# Binder mutations at the interface with an Alteromonas YfiR family protein

The target is a YfiR family protein from Alteromonas.

Target sequence: MIKLPNAYAVKIAWITVVYCLLCSQAFAELPKIDKLKAAYMYNFTKFITWQSNESVPIVFCIHRNDELLSFFDALVKSREKDKISLVVSDSKDASYCHMTYLSASDELADSQVRNSVLITENNEMIGIAPVFRFYTENQKLRFEIDVARADELNIKISAKLLQVARIK

Starting binder: DDDDDDDLDEKLAKFFVDMYAADFKAKFGDDNARPDFEFDEDDDTVTLYFYGDDTTYVYTYDLDDLFFLV

All structures here are predicted, and every binding outcome is inferred from them rather than measured.

## Helix 1 and other contact sites

The first candidate changes binder Leu8 to Asp, Phe16 to Asn and Phe67 to Tyr, and scores below the starting design. Originally, helix 1 places Leu8 against target Arg142 and Val164 and Phe16 against target Tyr40, while Phe67 in helix 2 meets target Leu36 and Ala39. The variant cannot be placed reliably, perhaps because polar replacements weaken this packing.

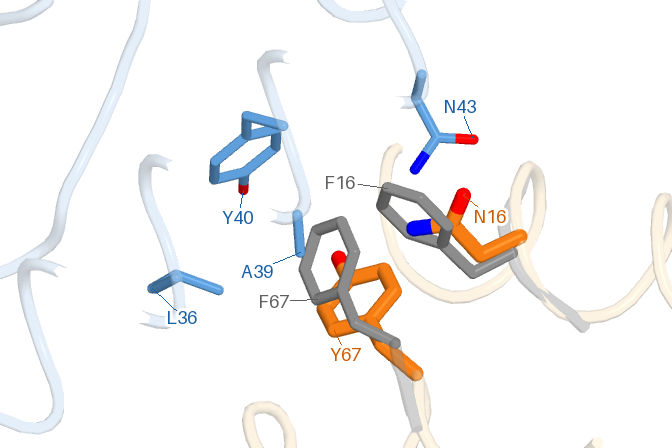
Phe67 to Tyr and Phe16 to Asn on the earlier pose, with old side chains gray, new ones orange, and target Leu36, Ala39 and Tyr40 blue. The close-ups each come from a single predicted structure, whose polar contacts are dashed; the description keeps to bonds found in a majority of the models.

Changing Asp9 to Glu, Phe15 to Thr and Asp62 to Asn is expected to reduce affinity. Asp9 pairs with target Lys140 and Arg142, and Asp62 in strand 3 only grazes target Lys32. Phe15 nestles among target Phe47, Lys160, Leu161 and Val164. Small, polar threonine probably covers that patch poorly, and the pose becomes uncertain.

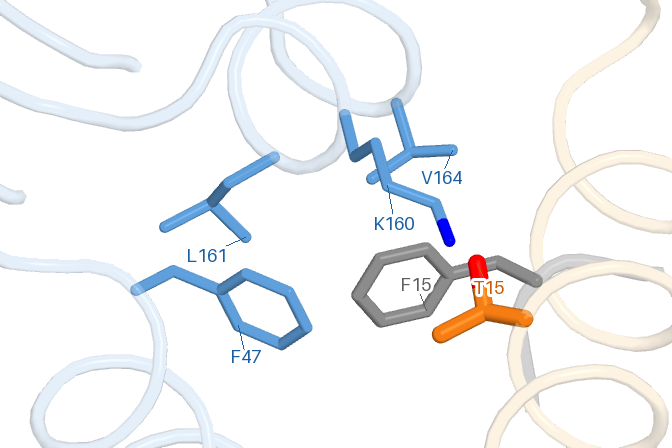
Phe15 to Thr on the earlier pose, near target Phe47, Leu161 and Val164.

Leu12 to Met with Phe15 to Lys comes out behind in the prediction. Leu12 normally rests on target Tyr40 and Val164, and methionine remains nonpolar. Lysine's charge in a hydrophobic patch seems the likelier reason that no dependable pose emerges.

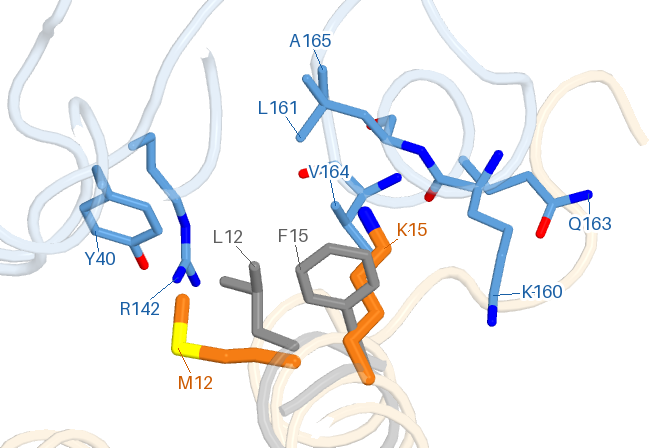
Phe15 to Lys and Leu12 to Met on the earlier pose, near target Tyr40 and Val164.

Together, Leu8 to Gln, Leu12 to Glu and Tyr20 to Ile are predicted to diminish binding. Tyr20 merely brushes target Arg79, whereas both leucines contact target Val164. Making them polar may explain the unresolved placement.

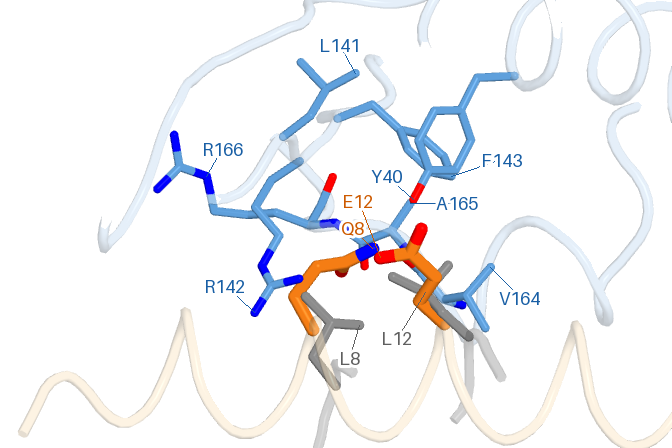
Leu12 to Glu and Leu8 to Gln on the earlier pose, near target Tyr40, Arg142 and Val164.

Asp9 to Leu with Phe16 to His is expected to hurt. Leucine cannot form salt bridges with target Lys140 and Arg142, and histidine offers target Tyr40 a more polar ring. Either could account for the uncertain pose.

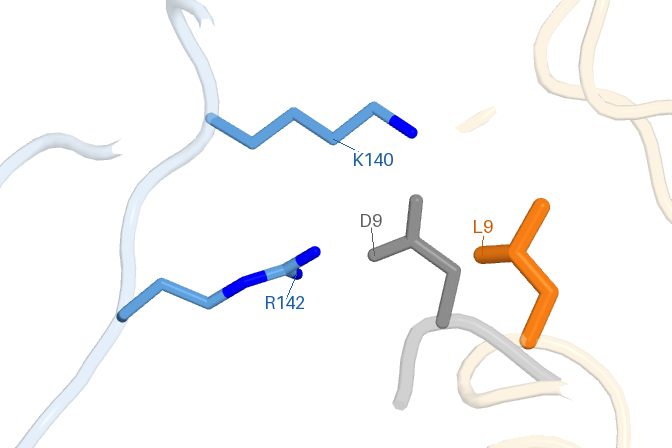
Asp9 to Leu on the earlier pose, near target Lys140 and Arg142.

A candidate with Lys11 to Glu and Val70 to Ala scores below the start. Binder Lys11 only skims target Gln163 and Val164, as the terminal Val70 does target Arg79. Such light contacts do not explain why the pose becomes unreliable.

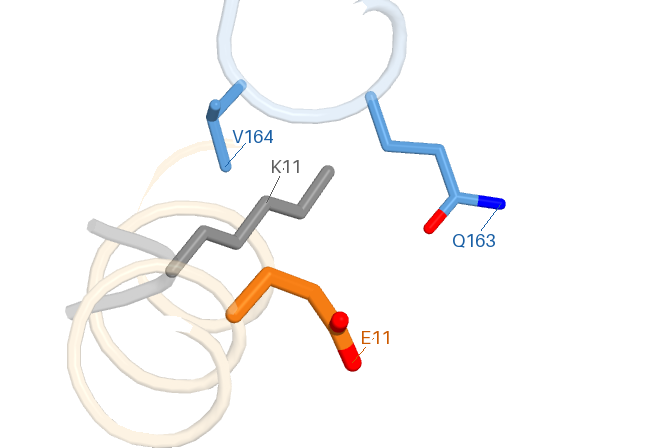
Lys11 to Glu on the earlier pose, near target Gln163 and Val164.

Mutating Asp9 to Gly, Met19 to Asp and Asp44 to Ser is expected to reduce affinity. Target Lys140 loses its acidic partners in helix 1 and strand 2, and a charge replaces the methionine lying against target Asn43, Lys46 and Phe47. No trustworthy pose results, and each loss may contribute.

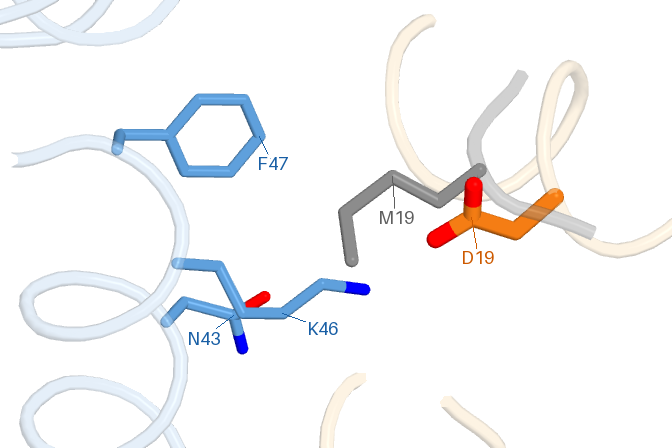
Met19 to Asp on the earlier pose, near target Asn43, Lys46 and Phe47.

## Helix 2 and the helix 1 face

Asp23 to Met with Phe67 to Leu comes out behind in the prediction, so the start remains the best design so far. The mutations remove a salt bridge to target Lys81 and shrink the side chain facing target Leu36 and Ala39. With placement uncertain, the cause is unclear.

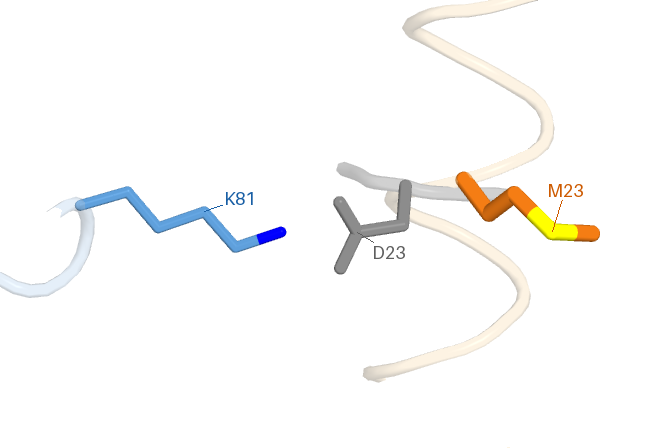
Asp23 to Met on the earlier pose, near target Lys81.

Phe37 to Trp with Phe67 to Val is predicted to boost binding greatly, and both are carried forward. Position 37, in strand 1, makes no lasting target contact before or after. The pose shifts: Val67 meets target Ala39 and Tyr40, while binder Phe68 leaves target Phe71 for Leu36 and Ala39. Compact valine may make room for its neighbor, although tryptophan could also act through the binder's fold.

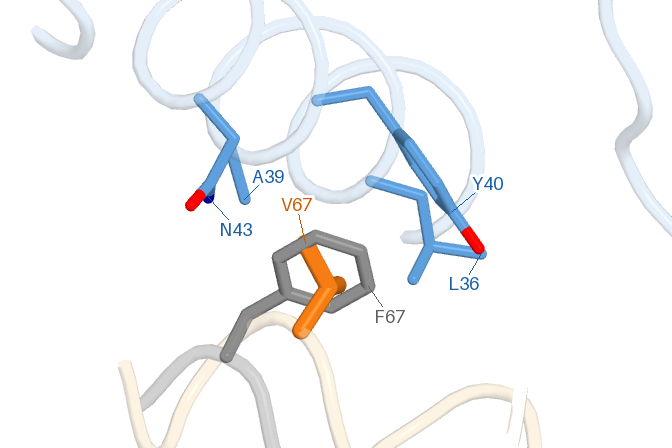
Phe67 to Val beside target Leu36, Ala39 and Tyr40.

Adding Lys11 to Arg, Phe16 to Lys and Asp44 to Arg gives a candidate that scores far below the best design so far. Position 11 keeps its charge, but the ring against target Tyr40 disappears and the partner of target Lys140 turns positive. Lost packing and repulsion plausibly explain the ill-defined pose.

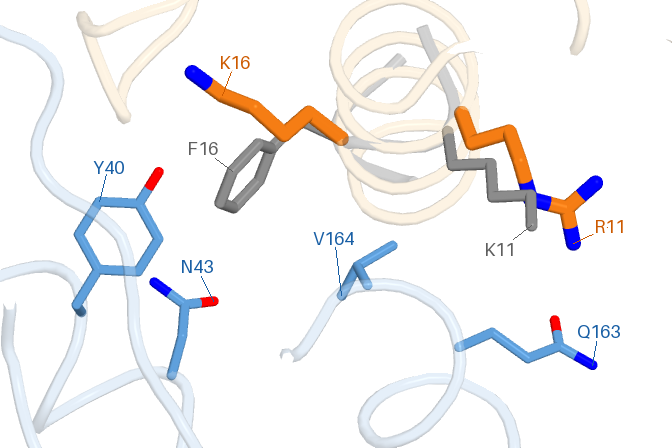
Lys11 to Arg and Phe16 to Lys on the earlier pose, near target Tyr40, Gln163 and Val164.

Phe15 to Leu, Asp23 to Arg and Asp64 to Glu are jointly expected to enhance affinity, and all are kept. In a shifted pose, Leu15 retains target Phe47 and Val164 but gives up Lys160 and Leu161. Position 23, lately without a steady partner, now pairs with target Asp82, despite the nearby positive Lys46 and Arg79. The longer Glu64 stays on target Leu36 and reaches Lys32. These new salt bridges may supply the gain.

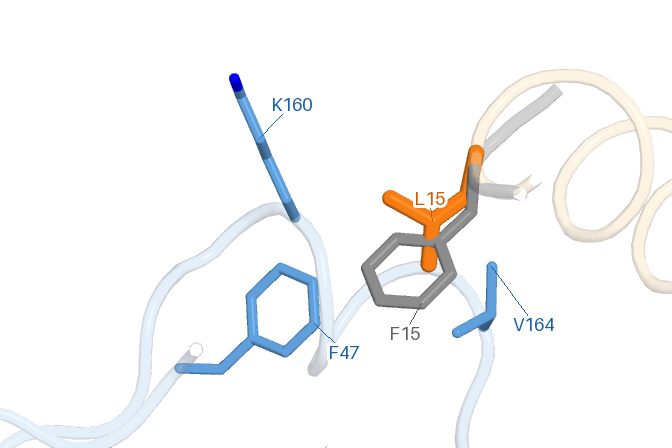
Phe15 to Leu near target Phe47, Lys160 and Val164, with the old binder laid onto the new pose.

A candidate bearing Asp9 to Asn, Ala26 to Leu and Asp65 to Glu comes out behind in the prediction. Neutral Asn9 trades its salt bridges for a hydrogen bond to target Arg142, Glu65 loses target Lys32, and Leu26 grazes target Leu4. The shifted pose adds hydrogen bonds elsewhere, apparently without making up for the lost charge pairing.

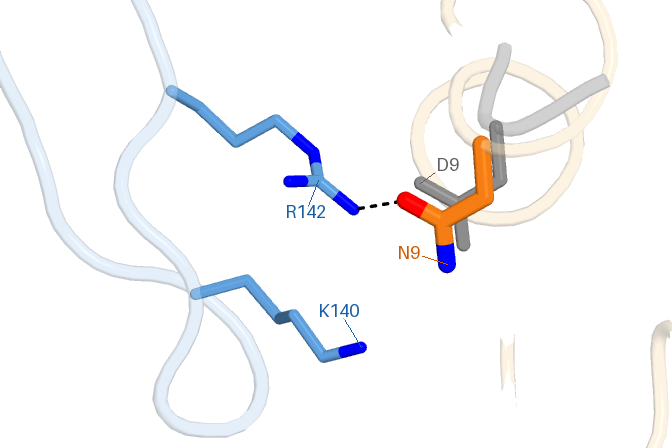
Asp9 to Asn beside target Lys140 and Arg142.

Met19 to Leu, Ala21 to Leu and Phe68 to Ile leave predicted binding about unchanged and are not kept. Leu19 holds target Phe47 but loses Asn43 and Lys46, while position 21 stays unengaged. Ile68 keeps target Tyr19, Lys35 and Leu36, exchanging Ala39 for Lys32. Nonpolar replacements seem tolerable here, perhaps helped by contacts gained elsewhere.

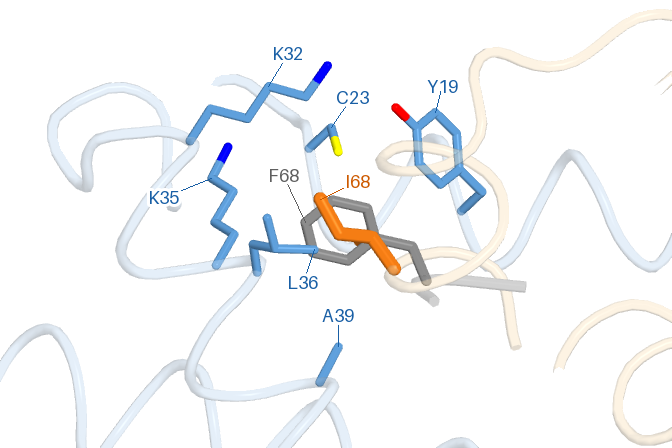
Phe68 to Ile beside target Tyr19, Lys32, Lys35 and Leu36.

Combining Asp44 to Asn, Phe50 to Arg and Phe68 to Trp is expected to hurt. Strand 2 loses the salt bridge from Asp44 to target Lys140 and the packing of Phe50 against target Tyr8 and Ile12. As the pose shifts, bulky Trp68 trades target Tyr19 and Leu36 for Phe71 and Leu75. Any of these changes could be responsible.

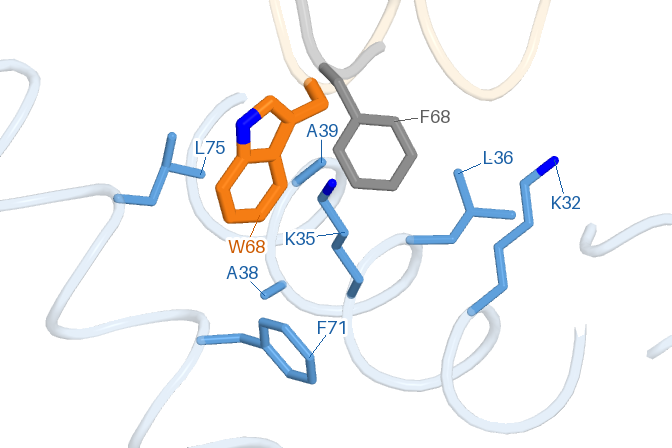
Phe68 to Trp beside target Lys35, Ala39, Phe71 and Leu75.

## The far end of helix 1 and surrounding contacts

With Met19 to Leu and Ala26 to Leu, the candidate scores about level with the best design so far, which stands. Leu19 again keeps only target Phe47, and Leu26 brushes target Lys81 and Asp82. The hydrophobic contact may be what matters most at position 19.

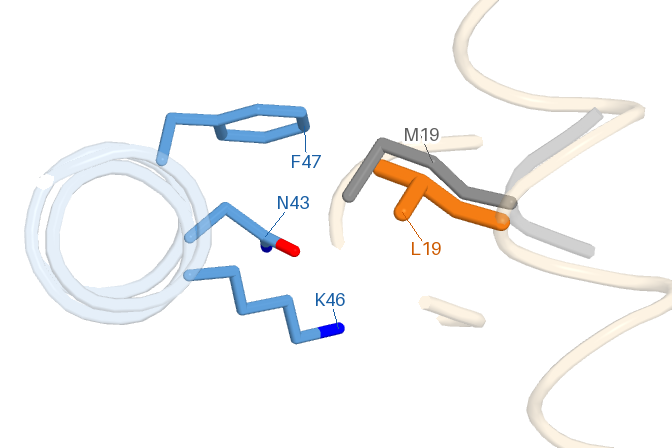
Met19 to Leu beside target Asn43, Lys46 and Phe47.

Ala21 to Leu, Ala26 to Leu and Lys27 to Asp together come out ahead in the prediction and are carried forward. Leu21 has no steady target partner, and Leu26 only skims the surface. Asp27 removes a positive charge beside target Lys81 and gains a backbone hydrogen bond with it. Elsewhere, binder Asp30 pairs with target Lys11, and binder Leu69 reaches target Ile15. Relieved repulsion is a plausible cause, though no candidate isolates it.

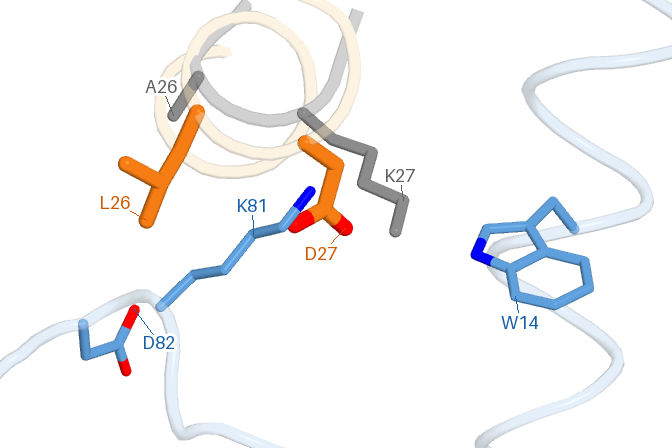
Lys27 to Asp and Ala26 to Leu beside target Trp14, Lys81 and Asp82.

Asp18 to Glu, Asp31 to Pro and Leu69 to Ala are predicted to diminish binding sharply. Positions 18 and 31 have no steady target contact in either form. Leu69 lies against target Ile15 and Tyr19, whereas alanine only grazes Arg79, and polar links to target Lys81 and Lys32 also vanish. Lost hydrophobic bulk probably matters, though proline might also distort the binder's loop.

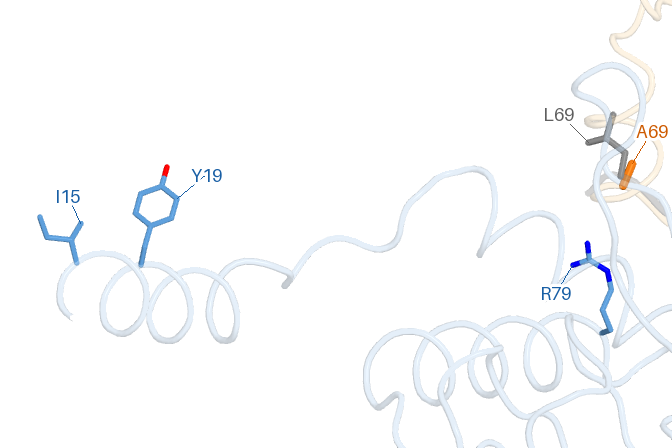
Leu69 to Ala beside target Ile15, Tyr19 and Arg79.

Changing Asp9 to Asn, Asp65 to Glu and Phe68 to Ile is expected to reduce affinity. Positions 9 and 65 again lose their salt bridges, and Ile68 lacks the ring's contacts with target Tyr19 and Ala39. Because isoleucine is tolerated in an earlier combination, the lost charge pairs seem the likelier cause.

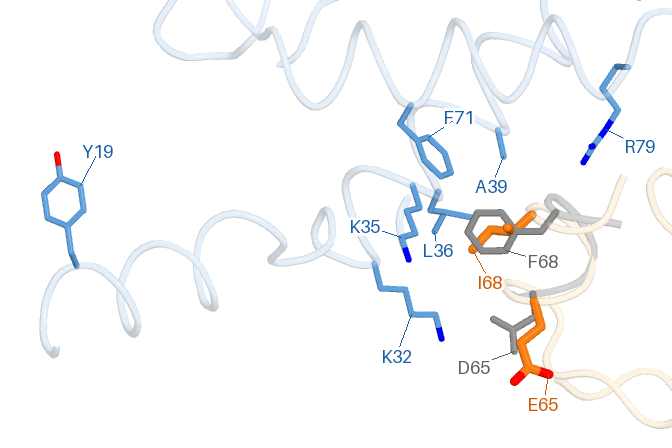
Phe68 to Ile and Asp65 to Glu beside target Tyr19, Lys32, Leu36 and Ala39.

The candidate with Met19 to Leu, Arg23 to Val and Tyr57 to Val scores far below the best design so far. Its pose is unreliable. Val23 cannot form a salt bridge with target Asp82, and strand 3 loses the ring resting on target Ala9. These losses probably matter more than Leu19, which appears in candidates with little predicted change.

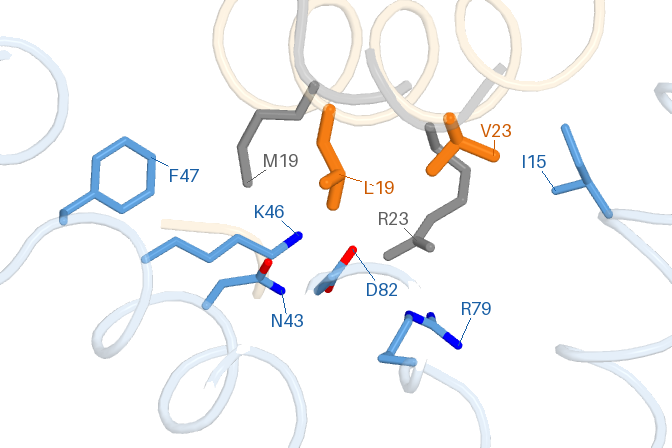
Arg23 to Val and Met19 to Leu on the earlier pose, near target Phe47, Arg79 and Asp82.

## The whole interface

The overall best design scores far above the start and has a confidently predicted interface. It carries Phe15 to Leu, Ala21 to Leu, Asp23 to Arg, Ala26 to Leu, Lys27 to Asp, Phe37 to Trp, Asp64 to Glu and Phe67 to Val.

Final binder: DDDDDDDLDEKLAKLFVDMYLARFKLDFGDDNARPDWEFDEDDDTVTLYFYGDDTTYVYTYDLEDLVFLV

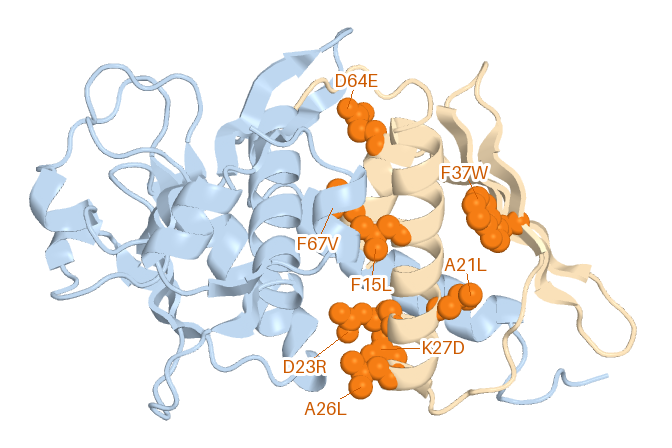
The final complex, with the target pale blue, the binder pale orange and mutated side chains as orange spheres.

The predictions favor a nonpolar helix 1 face, with Leu8, Leu12, Leu15, Phe16 and Met19 covering target Tyr40, Phe47 and Val164. In helix 2, they favor compact Val67 beside the larger Phe68 and Leu69, spanning target Ile15, Tyr19, Leu36 and Ala39. Binder aromatics at positions 20, 24, 28, 50, 57 and 59 cover the target's helical stretch from Tyr8 to Ile15.

Around this packing, the predictions favor complementary charges: Asp9 for target Lys140 and Arg142, Asp44 for target Lys140, Glu64 and Asp65 for target Lys32, Arg23 for target Asp82, and Asp27 near target Lys81. They disfavor polar or charged side chains on the hydrophobic faces, loss of the acids at positions 9 and 44, and trimming Leu69. Since every candidate combines mutations, each single-position preference remains an inference.